User: The target is a bacterial DUF6440 domain-containing protein.

Target sequence: MFGNKKNSDGDRFIVTYQQGTLQQIKVIVDKKTGVNYLFTINGYGGGLTVLLDREGKPVITSTVDNSSY

Starting antibody Fv, numbered sequentially along each chain: VH: QVQLVQSGAEVKETGESLNISCKVSGNSSTKYFFSWVRQMPGNGLEWMGRIFPAISDINYRPSFQGHVTISADKSTSTAYLQWRSLKASDTAMYYCARAGYKPSASTGKEELDFIWGQGTMVTVSS VL: EIVMTQSPLTLPVTPGAPASISCRSSQSVVDSGGNNMLDWYLQKPGQSPQLLIYLASNRFSGVPDRFSGSGSGTDFTLKISRVEAEDVGVYYCMQLVDYFDFGQGTRLEIK

Here is the predicted structure of the unmutated complex.
Amino acid sequence: MFGNKKNSDGDRFIVTYQQGTLQQIKVIVDKKTGVNYLFTINGYGGGLTVLLDREGKPVITSTVDNSSY
Amino acid sequence: QVQLVQSGAEVKETGESLNISCKVSGNSSTKYFFSWVRQMPGNGLEWMGRIFPAISDINYRPSFQGHVTISADKSTSTAYLQWRSLKASDTAMYYCARAGYKPSASTGKEELDFIWGQGTMVTVSS
Amino acid sequence: EIVMTQSPLTLPVTPGAPASISCRSSQSVVDSGGNNMLDWYLQKPGQSPQLLIYLASNRFSGVPDRFSGSGSGTDFTLKISRVEAEDVGVYYCMQLVDYFDFGQGTRLEIK
């Protein structure tokens, strides 16, 4: 599953979710590991962190999705 | 101490490609945005787009989408602005800027870390 | 796109006198946290721009205290309490809440 912007087949990091126009929140998947990141943008500020599930563990895109991207 | 050093002035013809660069001198970090700003002769400043190099996240002002390409090389701490086919209206001064927040040991708060490059003059003749 | 309108466009000032530059945005530049996402820059003749004020009222490191910013929402002001010869140049406001839009500039001149 891909986000709002077009990704090339060779890109390692892809946007799978994006919201906001004034402030942006994105979910970014590392295709190599399946790890999901939360990326936030506000003016000059950029924040990048691992997206965690309710148990405090990294959200992982499945190995099928990992192998496809 | 940290500086942005831009590539030298360019004189080109319409239809030619061009890649100009903006390199951080000194310690580098992937937690900074790099922006490109255009200043056409006799005019004000115009933001073109920005990149967050750590994950190659790029946003363009819509009017520049498709006309220029913004990229970065994390290993060399260098941001790039590229044209595939220059137009006479691309004649301008181009500035890069790097911005982000860093911890302040003296206050325990984050403080703005901001620097401009010296500019790259691009002249495109028809 | 947020249209940023500065006034005056040209500001002749006697050395030592105060100066005031207005910036008005076509829509609010306040983020979801209540921050006024508005910067002020100075471009001296022949130089790169330099940041003076960020988030409407914060002086950037190394900027003299004669510079101050104020305002909120859509209306912002840059003040110089006592203009010096080195303050000559073009002043720009810039919003950074939705893309980045500069004002058209205010040229400060010594008369």

All structures and substitution effects here are computed predictions, not measurements.

Is VH Y101T with VL V97Y and F100S predicted to bind more strongly or more weakly than the starting design, our first reference?

Expert: More weakly. VH Tyr101 and VL Phe100 flank target Tyr44, and VL Val97 meets target Leu22. The variant cannot be placed reliably, but losing those aromatic rings may matter.

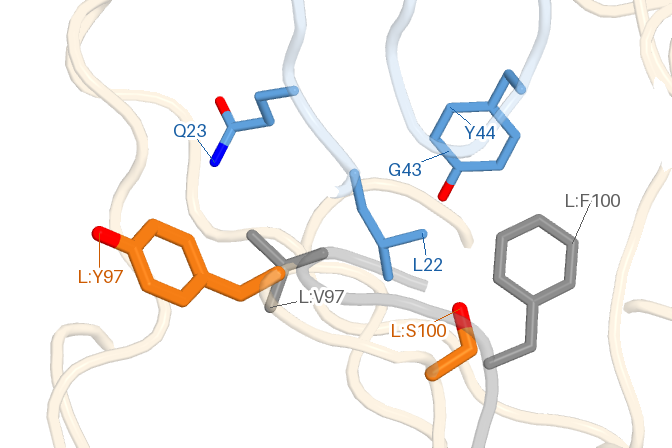
VL V97Y and F100S near target Leu22, Gly43 and Tyr44, with old side chains gray, new ones orange and target residues blue. Throughout, dashed lines are the polar contacts of just the one model drawn; a bond that most other predictions lack is treated as absent in the text.

User: Does VH F33Y with A99N lose predicted affinity?

Expert: Yes. VH Phe33 lies against target Phe39, Ile41, Tyr44 and Gly46, and VH Ala99 against Tyr44. The new arrangement is uncertain, though polar groups may suit this greasy patch poorly.

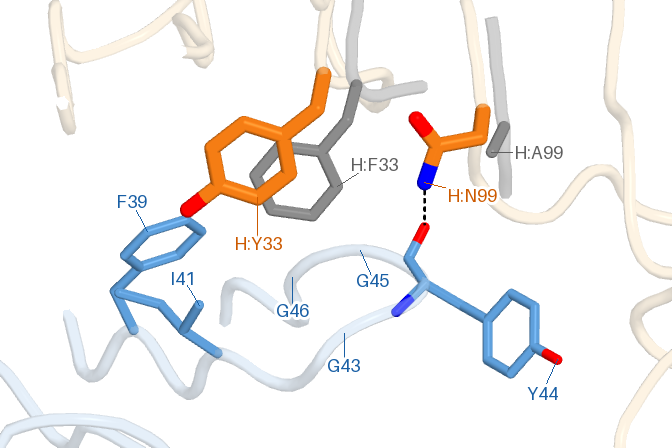
VH F33Y and A99N with target Phe39, Ile41 and Tyr44.

User: Would VH D57G with VL L96G be expected to bind less well?

Expert: Yes, far less well. VH Asp57 forms a salt bridge with target Lys26, and VL Leu96 cushions target Gly43 and Tyr44. No dependable structure emerges, but glycine offers neither charge nor bulk.

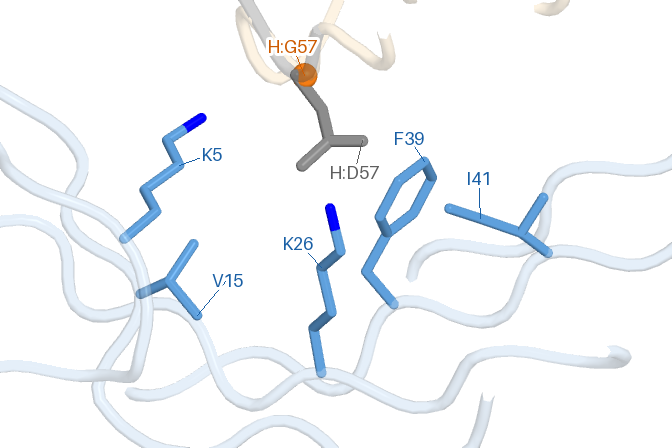
VH D57G overlaid on the reference pose, near target Lys26 and Phe39.

User: Should VH F52V with VL D98M be considered a downgrade?

Expert: Yes, a predicted downgrade. VH Phe52 rests on target Phe39, and VL Asp98 on target Leu22. Valine may be too short to replace the ring, though the variant's placement is unclear.

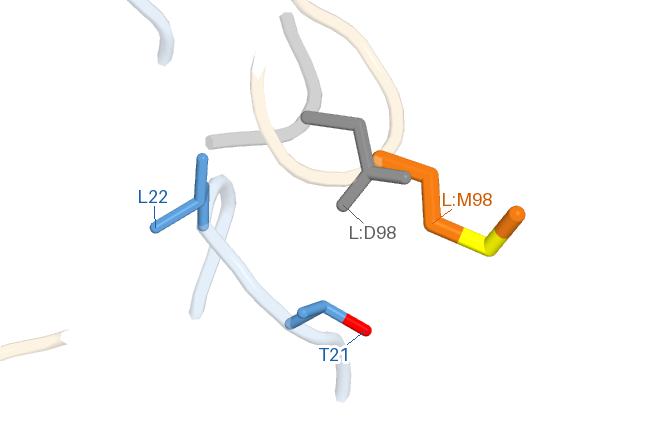
VL D98M beside target Thr21 and Leu22.

User: Is VH D57L with F114V likely to gain or lose affinity?

Expert: Neither; predicted affinity holds. VH Leu57 gives up the salt bridge but still touches target Lys26 and Phe39, while VH Val114 keeps contact with target Tyr44. The charge pair therefore seems dispensable here.

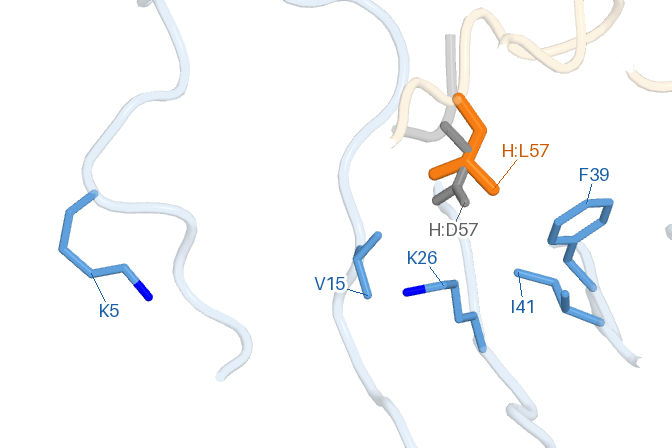
VH D57L near target Lys26, Phe39 and Ile41.

User: Can I order VH I55V with VL M37K without expecting to lose binding?

Expert: Yes, predicted binding improves greatly, making this the reference. In CDR-H2, Val55 leaves target Phe39 but keeps Phe13, Ile28 and Leu48, and VH Phe52 now reaches Leu48 too. In CDR-L1, Lys37 touches target Asn42 as methionine did, and its amine adds a hydrogen bond. Either substitution could be responsible.

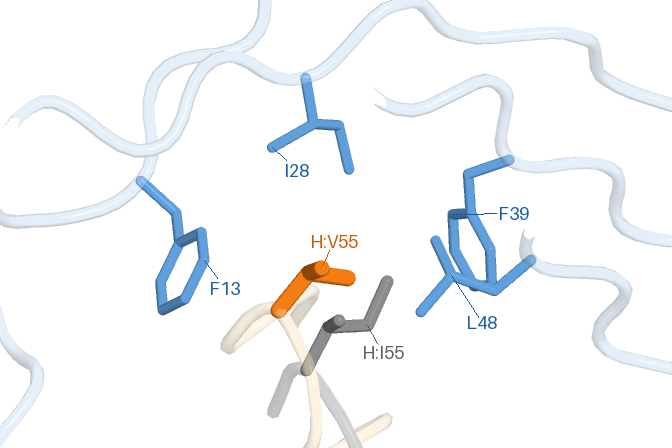
VH I55V among target Phe13, Ile28, Phe39 and Leu48.

User: Is VH F114Y with VL S32N a stronger or weaker predicted binder?

Expert: Neither; it is equivalent. VH Tyr114 still meets target Tyr44, and VL Asn32 preserves serine's hydrogen bonding to target Gln23 while nestling against it.

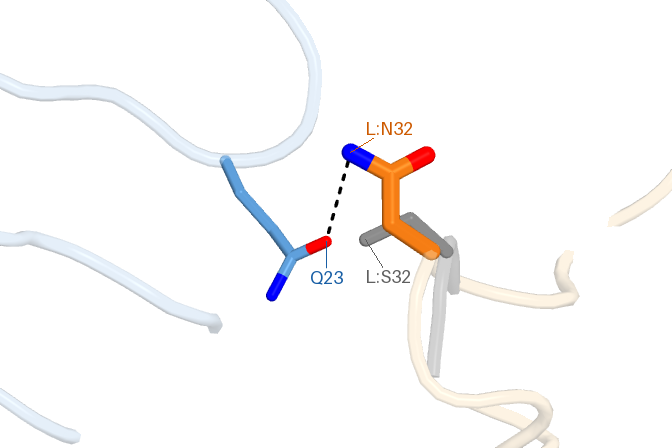
VL S32N beside target Gln23.

User: Does VH S56L with Y101T lose predicted affinity?

Expert: Yes. VH Ser56 only grazes target Phe13, and leucine finds no lasting contact. VH Thr101 loses tyrosine's hold on target Tyr44 and Gly45, and the hydrogen bond from VL Asp31 to target Asn42 disappears. Both variants containing Y101T fare worse, suggesting the ring matters.

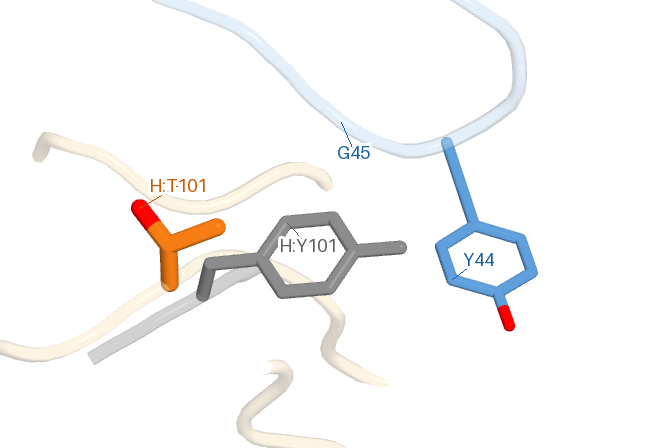
VH Y101T with target Tyr44 and Gly45.

User: Would VH F33L with D57N be expected to bind less well?

Expert: Yes, much less well. This removes both VH Phe33's broad ring from the target's Phe39 to Gly46 stretch and the charge facing target Lys26. The resulting structure is unreliable, but since an earlier variant tolerates losing that charge, the ring is my suspect.

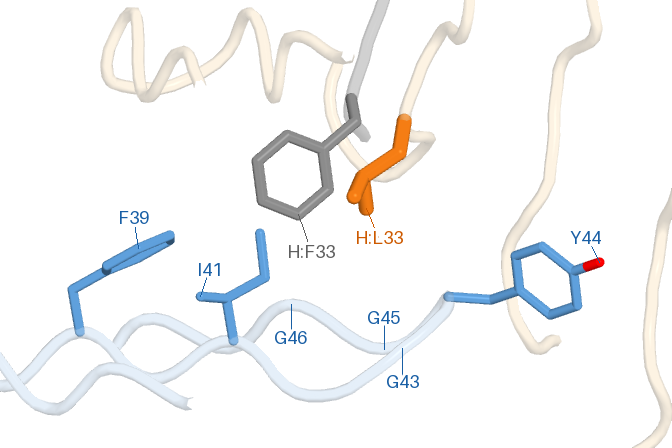
VH F33L near target Phe39, Ile41 and Tyr44.

User: Is VH F114M with VL L96F and F100Y a downgrade?

Expert: Yes, a predicted downgrade. VH Met114 and VL Phe96 still touch target Tyr44, but VL Tyr100 leaves it and only brushes target Gly43. The antibody shifts, breaking hydrogen bonds from VL Asp31 to target Asn42 and VL Tyr41 to target Tyr44. The combined ring bulk may crowd this loop.

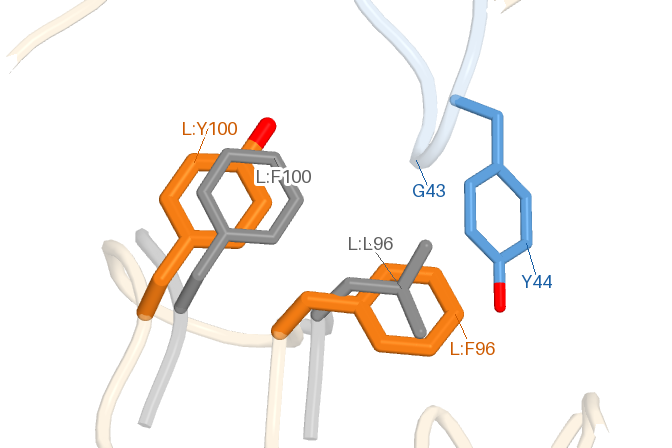
VL L96F and F100Y with target Gly43 and Tyr44.

User: Is VL S32T with G33L likely to gain or lose affinity?

Expert: Probably neither, by the prediction. VL Thr32 drops the hydrogen bonding to target Gln23, and VL Leu33 skims target Asn42 instead of Gln23. This edge appears to contribute little.

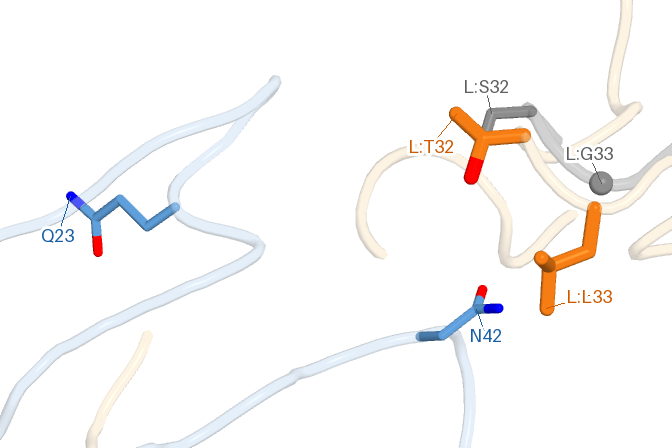
VL S32T and G33L near target Gln23 and Asn42.

User: Can I order VH L112F with F114I without expecting to lose binding?

Expert: Yes, predicted binding holds steady. Both CDR-H3 positions still contact target Tyr44, so this side of its pocket seems to accept varied hydrophobic shapes.

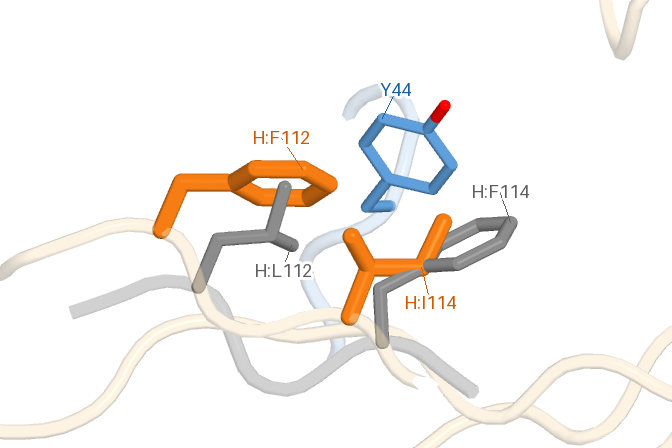
VH L112F and F114I around target Tyr44.

User: Is VH D57M with VL V97W a stronger or weaker predicted binder?

Expert: Far weaker. The salt bridge to target Lys26 is removed, and a large ring replaces the valine beside target Leu22. The new contacts are uncertain, but with tyrosine also appearing in a weaker variant, VL position 97 may lack room for aromatics.

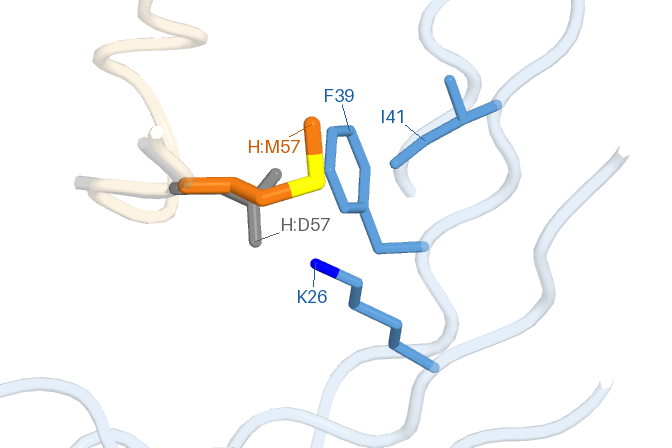
VH D57M overlaid on the reference pose, near target Lys26 and Phe39.

User: Does VL S32R with G33E lose predicted affinity?

Expert: No, it is preserved. VL Arg32 keeps the backbone hydrogen bond to target Gln23 and leans against it, while VL Glu33, like glycine, makes only glancing contact. This edge apparently tolerates charges too.

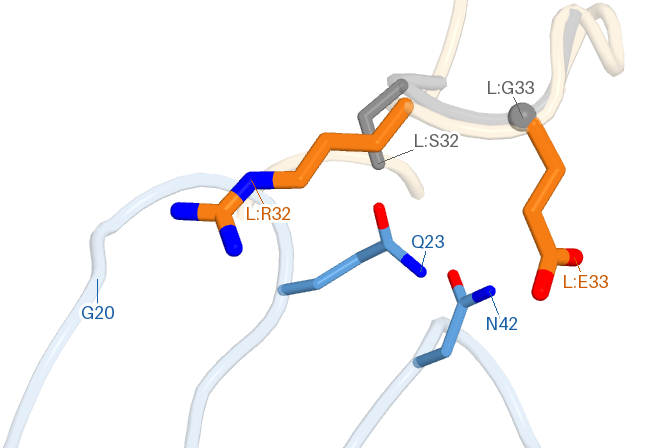
VL S32R and G33E near target Gln23 and Asn42.

User: Would VH S106D with VL V97I and D98G be expected to bind less well?

Expert: No, it is predicted to bind better and becomes the reference. VH position 106 has no stable target contact before or after. VL Ile97 stays against target Leu22, VL Gly98 largely withdraws from it, and VL Phe100 regains contact with target Gly43. More hydrocarbon and less charge beside a leucine could help, but no substitution is isolated.

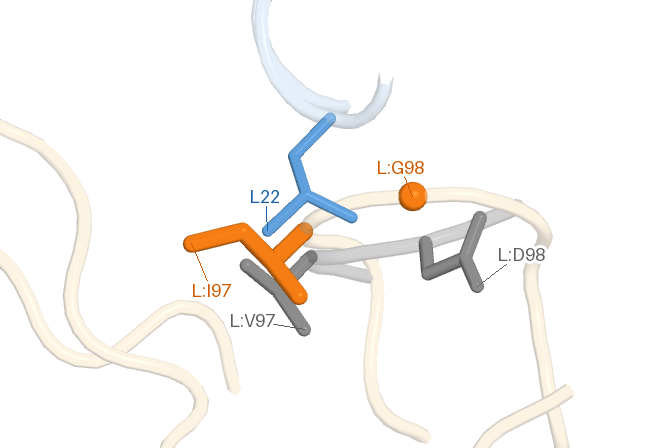
VL V97I and D98G beside target Leu22.

User: Is VH A54R and I58T with VL L96F a downgrade?

Expert: Yes, a predicted downgrade. VH Arg54 presses on target Leu48, which alanine only grazes, and VH position 58 stays clear of the target. VL Phe96 keeps leucine's contacts, but VL Lys37 loosens against target Asn42 and VL Phe100 leaves target Gly43. Either chain could be the cause.

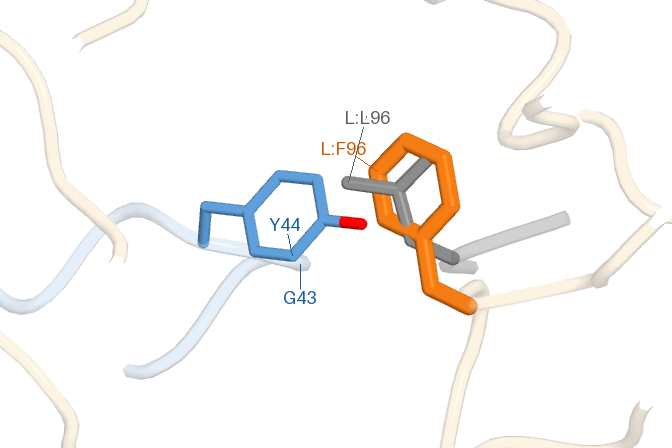
VL L96F with target Gly43 and Tyr44.

User: Is VH F34I with VL F100Y likely to gain or lose affinity?

Expert: It is predicted to gain, and becomes the reference. VL Tyr100 keeps the ring contacts with target Gly43 and Tyr44 and adds a hydrogen bond to the Gly43 backbone. Unlike in the earlier F100Y variant, VL position 96 is leucine, perhaps leaving it room. VH position 34 makes no lasting target contact either way, but could help indirectly.

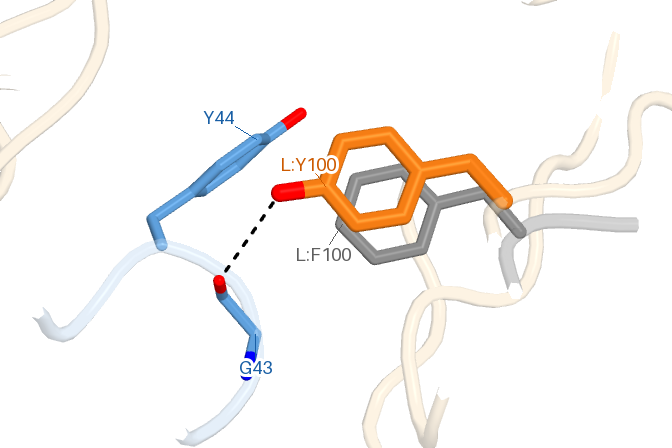
VL F100Y with target Gly43 and Tyr44.

User: Can I order just VH A54R with I58T without expecting to lose binding?

Expert: No, predicted binding drops sharply. VH Arg54 again meets target Leu48, and VH Thr58 loses isoleucine's faint contact with target Lys5. A bulky charge may suit the hydrophobic Phe13 and Leu48 patch poorly. This pair could also explain the earlier loss without VL L96F.

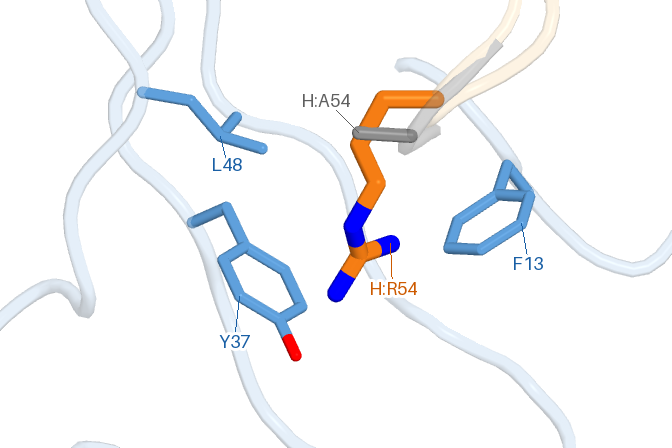
VH A54R near target Phe13, Tyr37 and Leu48.

User: Which design is best overall, and what does this target want?

Expert: The current reference, predicted to bind far better than the start. It carries VH F34I, I55V and S106D with VL M37K, V97I, D98G and F100Y.

Final sequence: VH: QVQLVQSGAEVKETGESLNISCKVSGNSSTKYFISWVRQMPGNGLEWMGRIFPAVSDINYRPSFQGHVTISADKSTSTAYLQWRSLKASDTAMYYCARAGYKPSADTGKEELDFIWGQGTMVTVSS VL: EIVMTQSPLTLPVTPGAPASISCRSSQSVVDSGGNNKLDWYLQKPGQSPQLLIYLASNRFSGVPDRFSGSGSGTDFTLKISRVEAEDVGVYYCMQLIGYYDFGQGTRLEIK

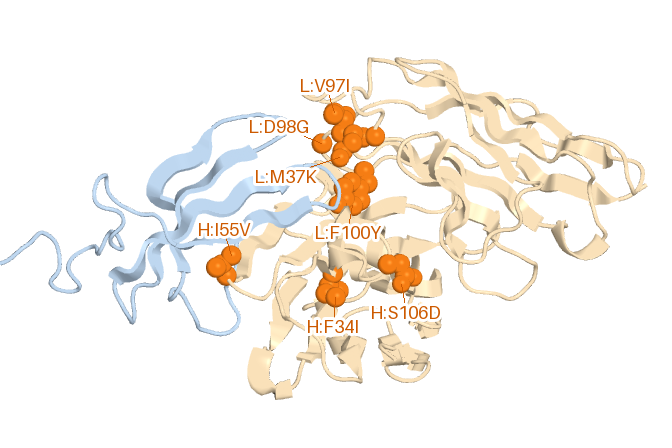
The whole final complex, with the target pale blue, the binder pale orange and changed side chains as orange spheres.

The predictions favor enclosing target Tyr44 with rings at VH 33, VH 101 and VL 100, leucine at VL 96, and varied hydrophobic residues at VH 112 and 114. The best design also hydrogen bonds to that loop: VL Asp39 and Tyr41 to Tyr44, VL Asp31 and Lys37 to Asn42, and VL Tyr100 to the Gly43 backbone.

On the target's hydrophobic strands, they favor VH Phe52 against Phe39 and a compact VH Val55 against Phe13, Ile28 and Leu48. Target Leu22 suits a branched aliphatic residue at VL 97. Aspartate at VH 57 pairs with target Lys26, though leucine is tolerated, and VL 32 and 33 are permissive.

They disfavor variants that shrink the rings at VH 33, 52 or 101, add polarity at VH 33 and 99, put aromatics at VL 97, strip or enlarge VL Leu96, or combine VH A54R with I58T. Since substitutions always come in groups, each single-position preference remains an inference.